Reviewing a nanobody against a bacterial HTH tetR-type domain-containing protein

The target is an HTH tetR-type domain-containing protein from Bacteria; its sequence may be one domain of the whole: MVRDAEATRQRLLEAARDEFATYGIAGARVDRIAAAAQSNKAQIYHYFGNKDGLFDAVFDDMCRVTLDEVPIDATDLPEYAGRLFDSYRRRPWVQRIATWYRLERASTADLLPIVVASNTAKIEAISAAQRAGTLPDRFAPSVLLGLVLHLSGFWSSNTPEFDAAVDIASPDAQRRVVVDAVAALVS
The starting nanobody, numbered sequentially along the chain: QVQLVESGGGLVQAGGSLRLSCAASGSISSIYIMGWYRQAPGKQRELVATILTEGLIIYADSVKGRFTISRDNAKNTVYLQMNSLKPEDTAVYYCRHLDVNRKTVTDYWGQGTQVTVSS

In silico complex, binder last:
């Protein structure tokens, strides 16, 4: 009973992840998610309440996995950004879903608690390093975190025009750009 | 409202150990950060350790390898195991609980517990 429910819930999360990455929140269809998970809409409403609740669960899960795989290291922000780049290459839906979230949820007052909490902890790590003199204090800790996070996803949002202009396709070379950009930022 | 109860402070010889605990009660959200800060006389309050999950634990450089933070989610309690204590660890230690829900972020602080490390 508990194992069957957990397996069903997990299949729904994975199907929803793929649907949201492709179509965003507004474009995602609960009936497609249910079919892809070999389930039904009633199970989605049972476990997650509604489509927004399902999206929140998907976002929460991907944040927790990223936190576990790539803990922040304020003593080496360039390599932290490089490791985030590596993670985004393995899990490309993360940056796609984060982009849909920014586009569709930016005007709401609702918070994603895991994002608030994780950013708060990361900001504190940077602030402590700045007070210790091991990171420059040119930027507020929150701004520096934001810059590092955006640079880590630099290669995830390119347009065809930019791809045509840039002759850097190898993953190792792309990673080097991220690491070097953050190194310059914190120099 | 969240209430914090700290315990475990006291006087200890250099090289000794103490274990602080902080129990949160009241209307606690499913997502919260807990941590420990300290303030020595004449100094600003500084981070000691913060925990969101086992995958997001932050330590001040001065305590890495000596202090360990952990949490018991069933009891909404955070612990700070302090080993190899030094006189410079002498401070008032404050528990922090940052409570996060869909609408609000609220910061709660304990009353503080004195840790004194004699040489």
């Amino acid at each position: 009973m508990v194992r069957d429910a957990e397996a069903t819930r997990q299949r729904l999360l994975e199907a929803a992840r793929d649907e949201f990455a492709t179509y965003g929140i507004a474009g995602a269809r609960v009936d497609r998610i249910a079919a892809a998970a070999q389930s039904n809409k009633a199970q989605i409403y049972h476990y997650f309440g509604n489509k927004d609740g399902l999206f929140d669960a998907v976002f929460d899960d991907m944040c927790r996995v990223t936190l576990d795989e790539v803990p922040i290291d304020a003593t080496d922000l360039p390599e932290y950004a490089g490791r985030l780049f590596d993670s985004y290459r393995r899990r490309p839906w993360v940056q796609r879903i984060a982009t849909w979230y920014r586009l569709e949820r930016a005007s709401t007052a609702d918070l994603l608690p895991i994002v608030v909490a994780s950013n708060t902890a990361k900001i504190e790590a940077i602030s402590a390093a700045q007070r210790a003199g091991t990171l420059p204090d040119r930027f507020a800790p929150s701004v520096l975190l934001g810059l590092v996070l955006h640079l880590s996803g630099f290669w995830s949002s390119n347009t065809p025009e930019f791809d045509a202009a840039v002759d850097i396709a190898s993953p190792d070379a792309q990673r080097r750009v991220v690491v070097d950009a953050v190194a310059a930022l914190v120099s | 409202q969240v209430q914090l109860v700290e315990s475990g402070g006291g006087l200890v010889q250099a090289g000794g150990s103490l274990r602080l605990s902080c129990a949160a009660s009241g209307s606690i959200s499913s997502i919260y950060i807990m941590g420990w800060y300290r303030q020595a006389p004449g100094k600003q309050r500084e981070l000691v350790a913060t925990i969101l999950t086992e995958g997001l634990i932050i330590y001040a450089d001065s305590v890495k390898g000596r202090f360990t933070i952990s949490r018991d989610n069933a009891k909404n309690t955070v612990y700070l195991q302090m080993n190899s204590l030094k006189p410079e660890d002498t401070a008032v230690y404050y528990c922090r609980h940052l409570d996060v829900n869909r609408k609000t972020v609220t910061d709660y602080w304990g009353q503080g517990t004195q840790v004194t490390v004699s040489s």

Every structure and ranking described here is computed, and none has been tested at the bench.

The first variant carries M34R + E54F + L56M, one edit in CDR1 and two in CDR2. It ranks level with the starting design, which stays the running best. Binder residue 34 has no steady target contact as either methionine or arginine. E54 has none either, while F54 lies against target residues R64 and I114. L56 rests on target S118 and A121, whereas M56 reaches L67 instead. One possible reading is that the hydrophobic contact gained at 54 is offset by what residue 56 gives up.

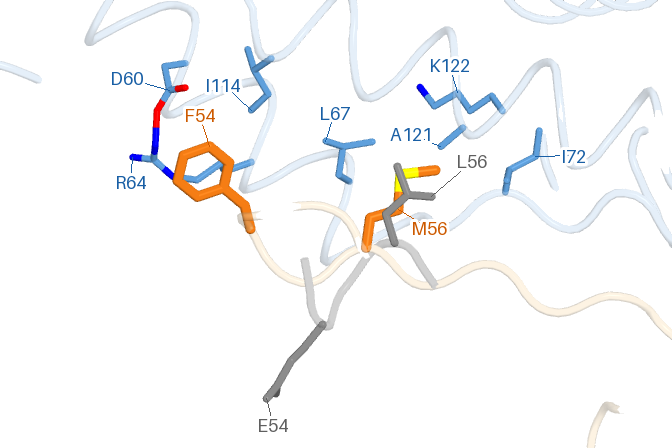
L56M and E54F near target residues R64, L67, I114 and A121, with the old side chains gray, the new ones orange and the target blue. The close-ups each come from a single predicted structure, whose polar contacts are dashed; a bond that most other predictions lack is treated as absent in the text.

Next comes I31L + L52I + V100D, with one edit in each CDR. This variant ranks far lower, and the running best is unchanged. In that design, I31 sits against target P113 and I114, L52 against A117 and S118, and V100 in CDR3 against P113 and V116. The model finds no reliable placement for the variant, so its new contacts cannot be read. A likely contributor is V100D, which puts a negative charge where a hydrophobic side chain had hydrophobic neighbors, but the three edits are not separated.

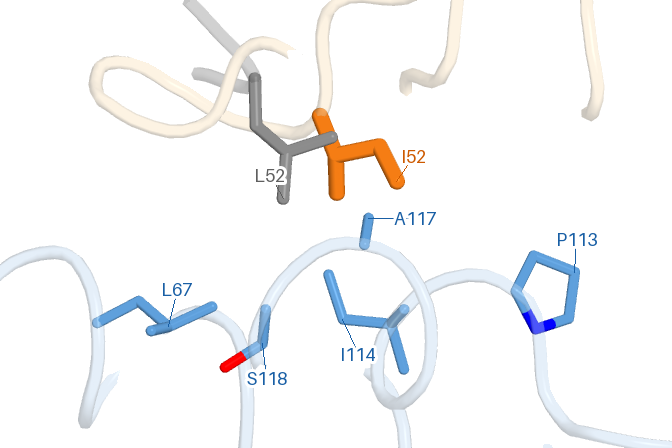
L52I beside target residues A117 and S118, with L67, P113 and I114 nearby.

The variant E54F + L56M + N101T repeats two CDR2 edits and adds one in CDR3. It ranks higher than the starting design and becomes the running best. F54 now touches target R64, L67 and I114, where E54 held nothing steadily. M56 trades S118 and A121 for K122. Residue 101 makes only slight contact with L111 and P113, before and after. The hydrophobic contact at 54 probably helps, yet the same CDR2 pair ranks level when it comes with M34R, so the credit cannot be assigned.

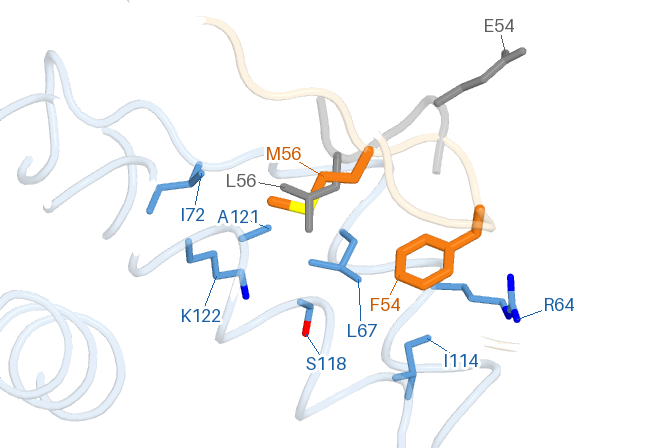
E54F and L56M near target residues R64, L67, I114 and K122.

A single edit follows in CDR2: T53S. The variant ranks higher and is carried forward. Neither T53 nor S53 has a steady target contact, and the changes around it are small: M56 gains target S118 while L52 loses it. Serine is slightly smaller than threonine and still polar, but the contacts do not explain the gain.

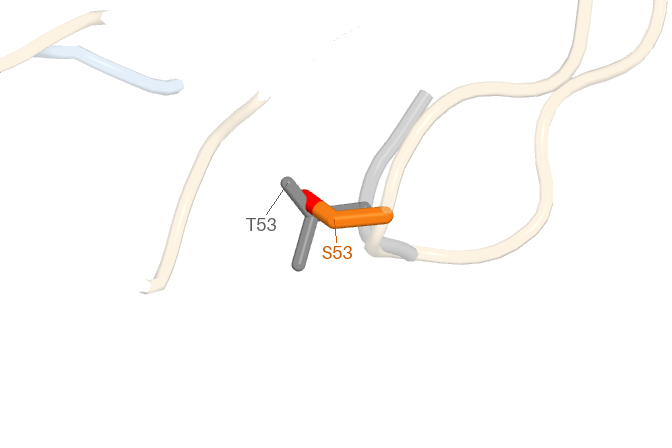
T53S in CDR2, where no target residue is close enough to be drawn.

I33W + F54Y + I58F enlarges one CDR1 side chain and alters two in CDR2. The variant ranks far lower and is dropped. I33 rests on target A117 and T120, but W33 only grazes A117, T120 and A121. Y54 keeps I114, loses L67, and adds D60 and R64. F58 holds A125 just as I58 does. M56, though not edited, loses S118 and K122. Tryptophan may simply be too bulky for the space isoleucine fills, although the other two edits could share the blame.

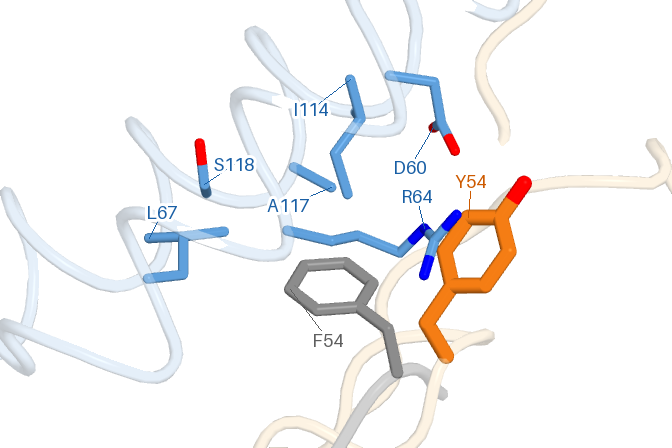
F54Y near target residues D60, R64, L67 and I114.

The next variant, F54P + L98F + T101F, changes one CDR2 and two CDR3 residues. It ranks far lower, leaving the running best in place. F54 touches target L67 and I114, while P54 touches nothing steadily. F98 keeps the T120 contact of L98 and adds V116 and A117, but F101 loses even the slight contact T101 had. The whole pose shifts, and binder R102 loses its salt bridge with D56. Proline lacks the aromatic surface of phenylalanine, which may matter here, though no single edit is isolated.

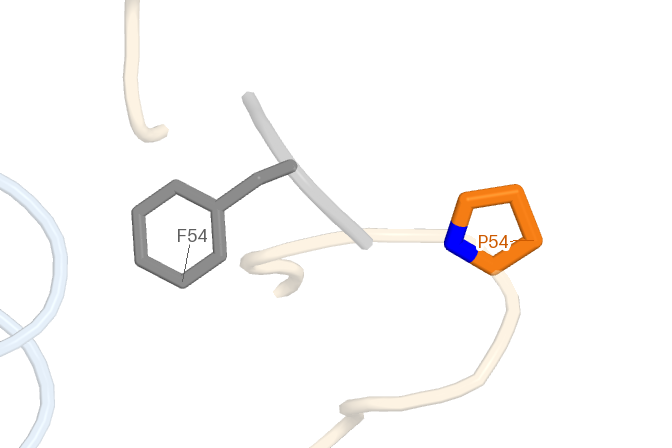
F54P, with the old binder laid onto the new pose and no target residue close enough to be drawn.

I31A + V100L + R102N trims CDR1 and changes two CDR3 positions. The variant ranks far lower, so the running best stands. There, I31 contacts target P113 and I114, and V100 contacts P113 and V116. R102 forms salt bridges with D56 and D110, despite the like charge of nearby R105, and its backbone hydrogen-bonds to the backbone of L111. The variant has no dependable modelled placement. Asparagine carries no charge and cannot replace those salt bridges, a plausible part of the loss.

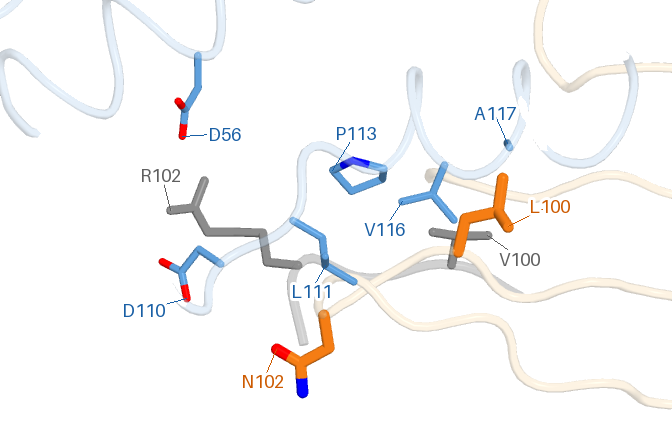
V100L and R102N, with the variant laid onto the earlier design's pose, near target residues D56, D110, L111, P113 and V116.

I33V + M34R + L52T makes two edits in CDR1 and one in CDR2. This variant ranks higher and becomes the running best. V33 keeps the target contacts of I33, A117 and T120. R34, like M34, has no steady contact. T52 only brushes A117 and A121, which L52 held more fully. Elsewhere, binder L47 gains E124, I58 gains A121 and V105 gains V116. The smaller side chains at 33 and 52 may let their neighbors settle closer, but the three edits are not told apart.

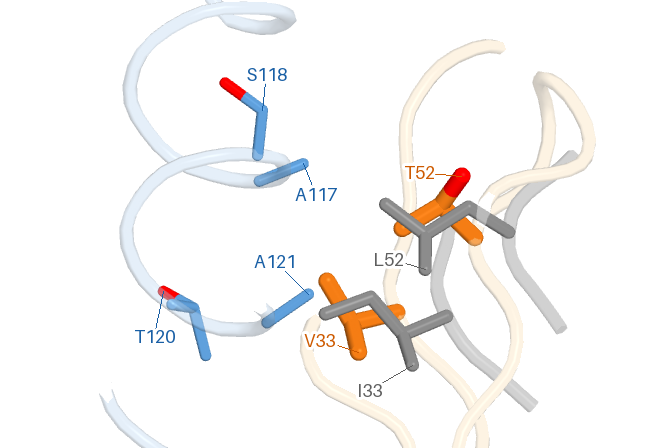
I33V and L52T near target residues A117, S118, T120 and A121.

With L98V + T101V + R102Y, all the edits fall in CDR3. The variant ranks far lower and is set aside. L98 rests on target T120, which V98 hardly meets. V101 has no steady contact. R102 gives up its salt bridges with D56 and D110, and Y102 keeps only a slight touch on L111. The unedited K103 also loses its salt bridge with D110, turning to A109, while L47 gains A128. Tyrosine is normally uncharged, so the lost charge pairing is a likely cause, though not an isolated one.

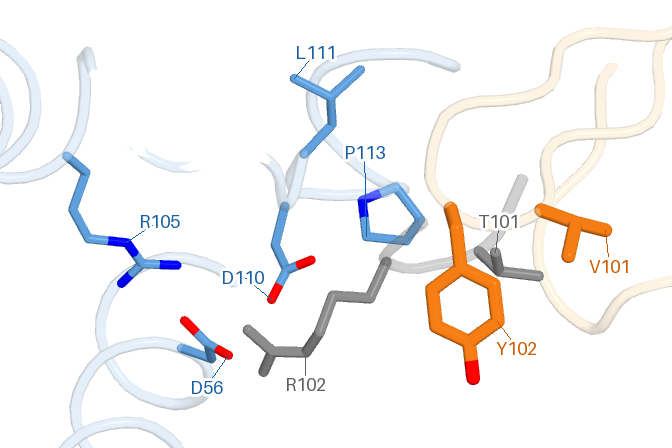
R102Y and T101V near target residues D56, R105, D110, L111 and P113.

V33L is a lone edit in CDR1. It ranks level with the running best, which is kept. V33 sits against target A117 and T120; L33 keeps T120 and exchanges A117 for A121. M56 gains L67, while binder Y37, in the framework, loses a hydrogen bond to E124. Both side chains are hydrophobic and similar in size, which fits the lack of a clear difference.

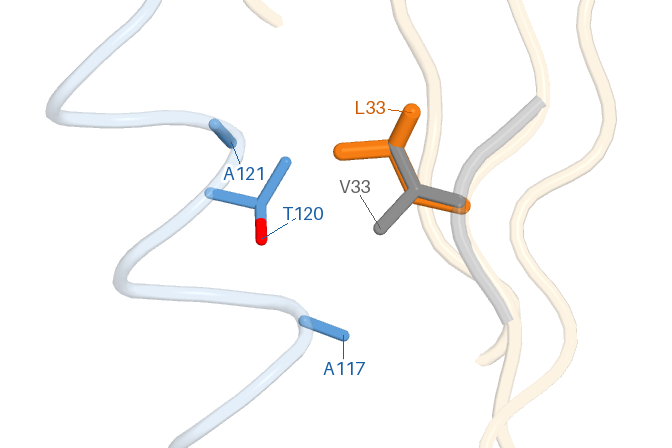
V33L near target residues A117, T120 and A121.

Y32F + T52I + R96L touches all three CDRs. The variant ranks far lower, and its edits are not carried forward. Y32 has a slight contact with target A117 that F32 lacks. I52 sits more fully against A117 and A121 than T52 does, but F54 leaves A117 and S118 for R64. R96 forms a salt bridge with E124, and L96 has no steady contact at all. Leucine cannot pair with an acid, so losing that salt bridge probably hurts, alongside any effect of the other edits.

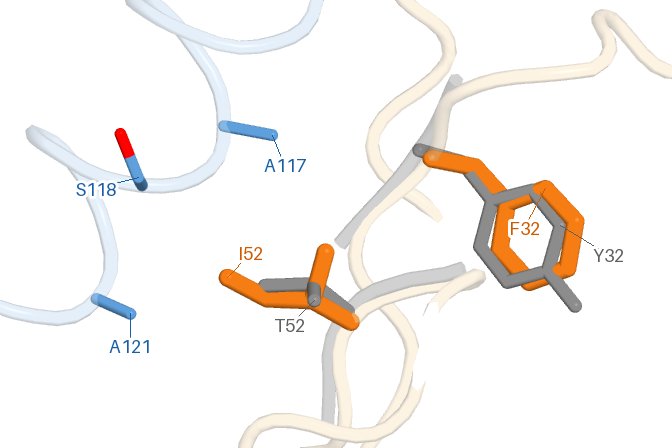
T52I and Y32F near target residues A117, S118 and A121.

I58Y + R102F + K103H changes one CDR2 residue and two neighbors in CDR3. It ranks far lower than the running best, which remains. There, I58 rests on target A121 and A125, R102 pairs with D56 and D110, and K103 pairs with D110. The variant's placement is too uncertain to show what replaces these contacts. Phenylalanine has no charge to offer the two acids, a probable contributor within an unseparated set.

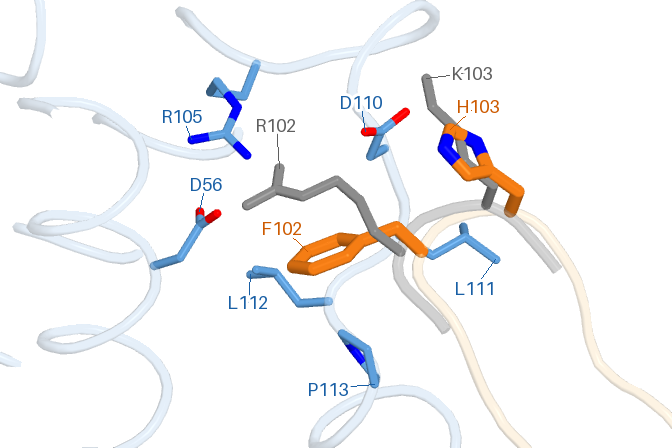
R102F and K103H near target residues D56, R105, D110, L111 and P113.

M56S + I58M + R102N makes two edits in CDR2 and one in CDR3. The variant ranks far lower and is dropped. M56 contacts target S118, A121 and K122, while S56 has only a slight touch on L67. M58 keeps A121 and adds I72 and K122, but loses A125. N102 retains the backbone hydrogen bond with L111 and loses both salt bridges. That bond alone does not rescue the variant, which suggests that the charge of R102 matters too.

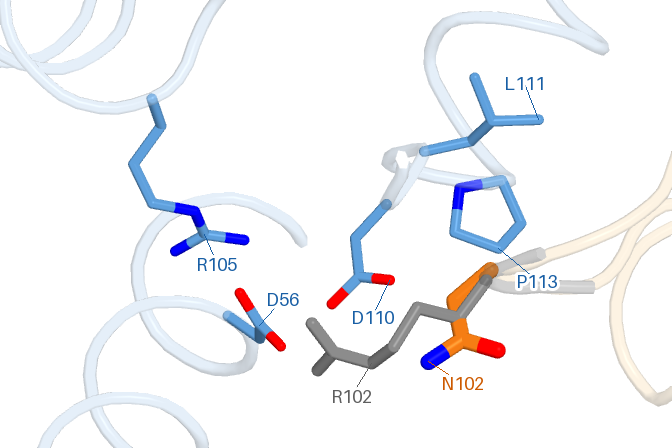
R102N near target residues D56, R105, D110, L111 and P113.

V33S + R96Y + L98Y places more polar side chains in CDR1 and CDR3. The variant ranks far lower, and the running best holds. V33 touches target A117 and T120, but S33 has no steady contact. Y96 replaces the salt bridge to E124 with a hydrogen bond. Y98 keeps T120 and adds a hydrogen bond to it. I31 gains I114 and R102 gains P113, while V105 loses V116. Small, polar serine is a poor stand-in for valine's hydrophobic contact, which may outweigh these gains.

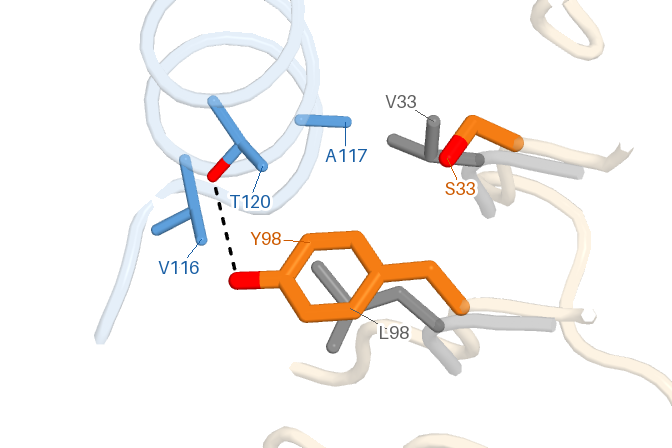
L98Y and V33S near target residues V116, A117 and T120.

I31R is a single CDR1 edit. It ranks far lower, so I31 stays. I31 rests on target P113. R31 also touches P113, and adds contact and a salt bridge with D110, a salt bridge with D56, and a side-chain hydrogen bond to the backbone of L111. Even so, the binder takes up a different pose. The new positive charge seeks the same two acids that R102 already uses, which may be why the arrangement changes.

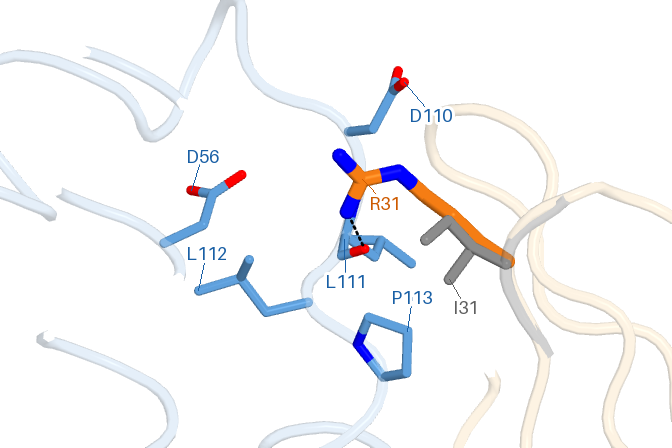
I31R near target residues D56, D110, L111 and P113, with the old binder laid onto the new pose.

T52I is tried alone in CDR2. The variant ranks lower and is not adopted. I52 rests more firmly on target A117 and A121 than T52 does. In exchange, F54 moves off A117 and S118 toward R64, and M56 loses S118. The larger, more hydrophobic isoleucine probably gains its contact at its neighbors' expense.

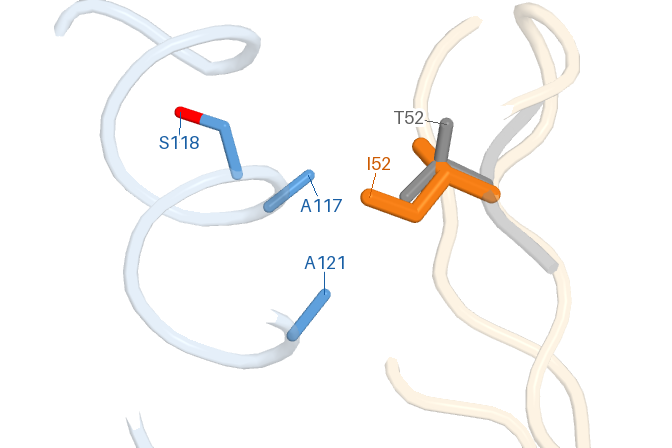
T52I near target residues A117, S118 and A121.

The overall best is therefore the variant that introduced I33V + M34R + L52T, which also carries T53S, E54F, L56M and N101T. It ranks far higher than the starting design, and its modelled interface is confident: QVQLVESGGGLVQAGGSLRLSCAASGSISSIYVRGWYRQAPGKQRELVATITSFGMIIYADSVKGRFTISRDNAKNTVYLQMNSLKPEDTAVYYCRHLDVTRKTVTDYWGQGTQVTVSS

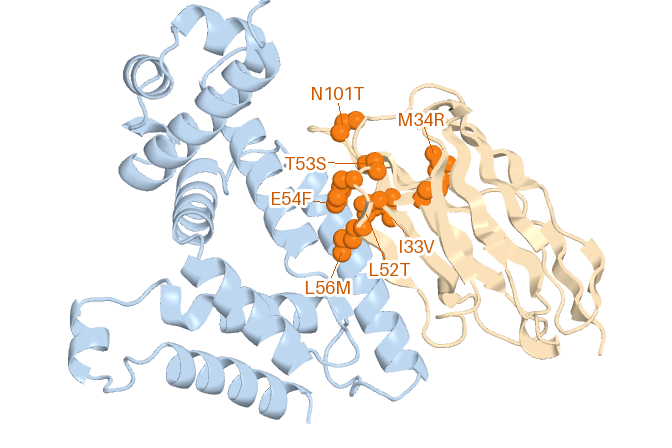
The whole complex, with the target pale blue, the binder pale orange and the side chains that differ from the start shown as orange spheres.

The predictions favor a binder that joins a hydrophobic center to charged contacts around it. On the binder, I31, V33, F54, M56, I58, L98, V100 and V105 supply the hydrophobic side, meeting target residues such as L67, P113, V116, A117 and A121. Position 33 favors a mid-sized hydrophobic residue: valine and leucine rank level, while the variants with tryptophan or serine fall far behind. Position 31 favors isoleucine, and arginine there is clearly costly on its own. Position 52 favors threonine over isoleucine, a reminder that more contact at one residue can cost its neighbors. Serine at 53 helps for reasons the contacts do not show.

For charge, the predictions favor keeping R102 opposite target D56 and D110, K103 opposite D110, and R96 opposite E124. Every variant that replaces R102 ranks far lower, but always with other edits present, so its own share is unknown. The same doubt covers the losses at 54, 56, 58, 96, 98, 100 and 103. What to avoid, on this evidence, is uncharged residues in place of the arginines, a negative charge at 100, a second arginine at 31, and several interface edits made at once, which leave the cause of a loss unclear.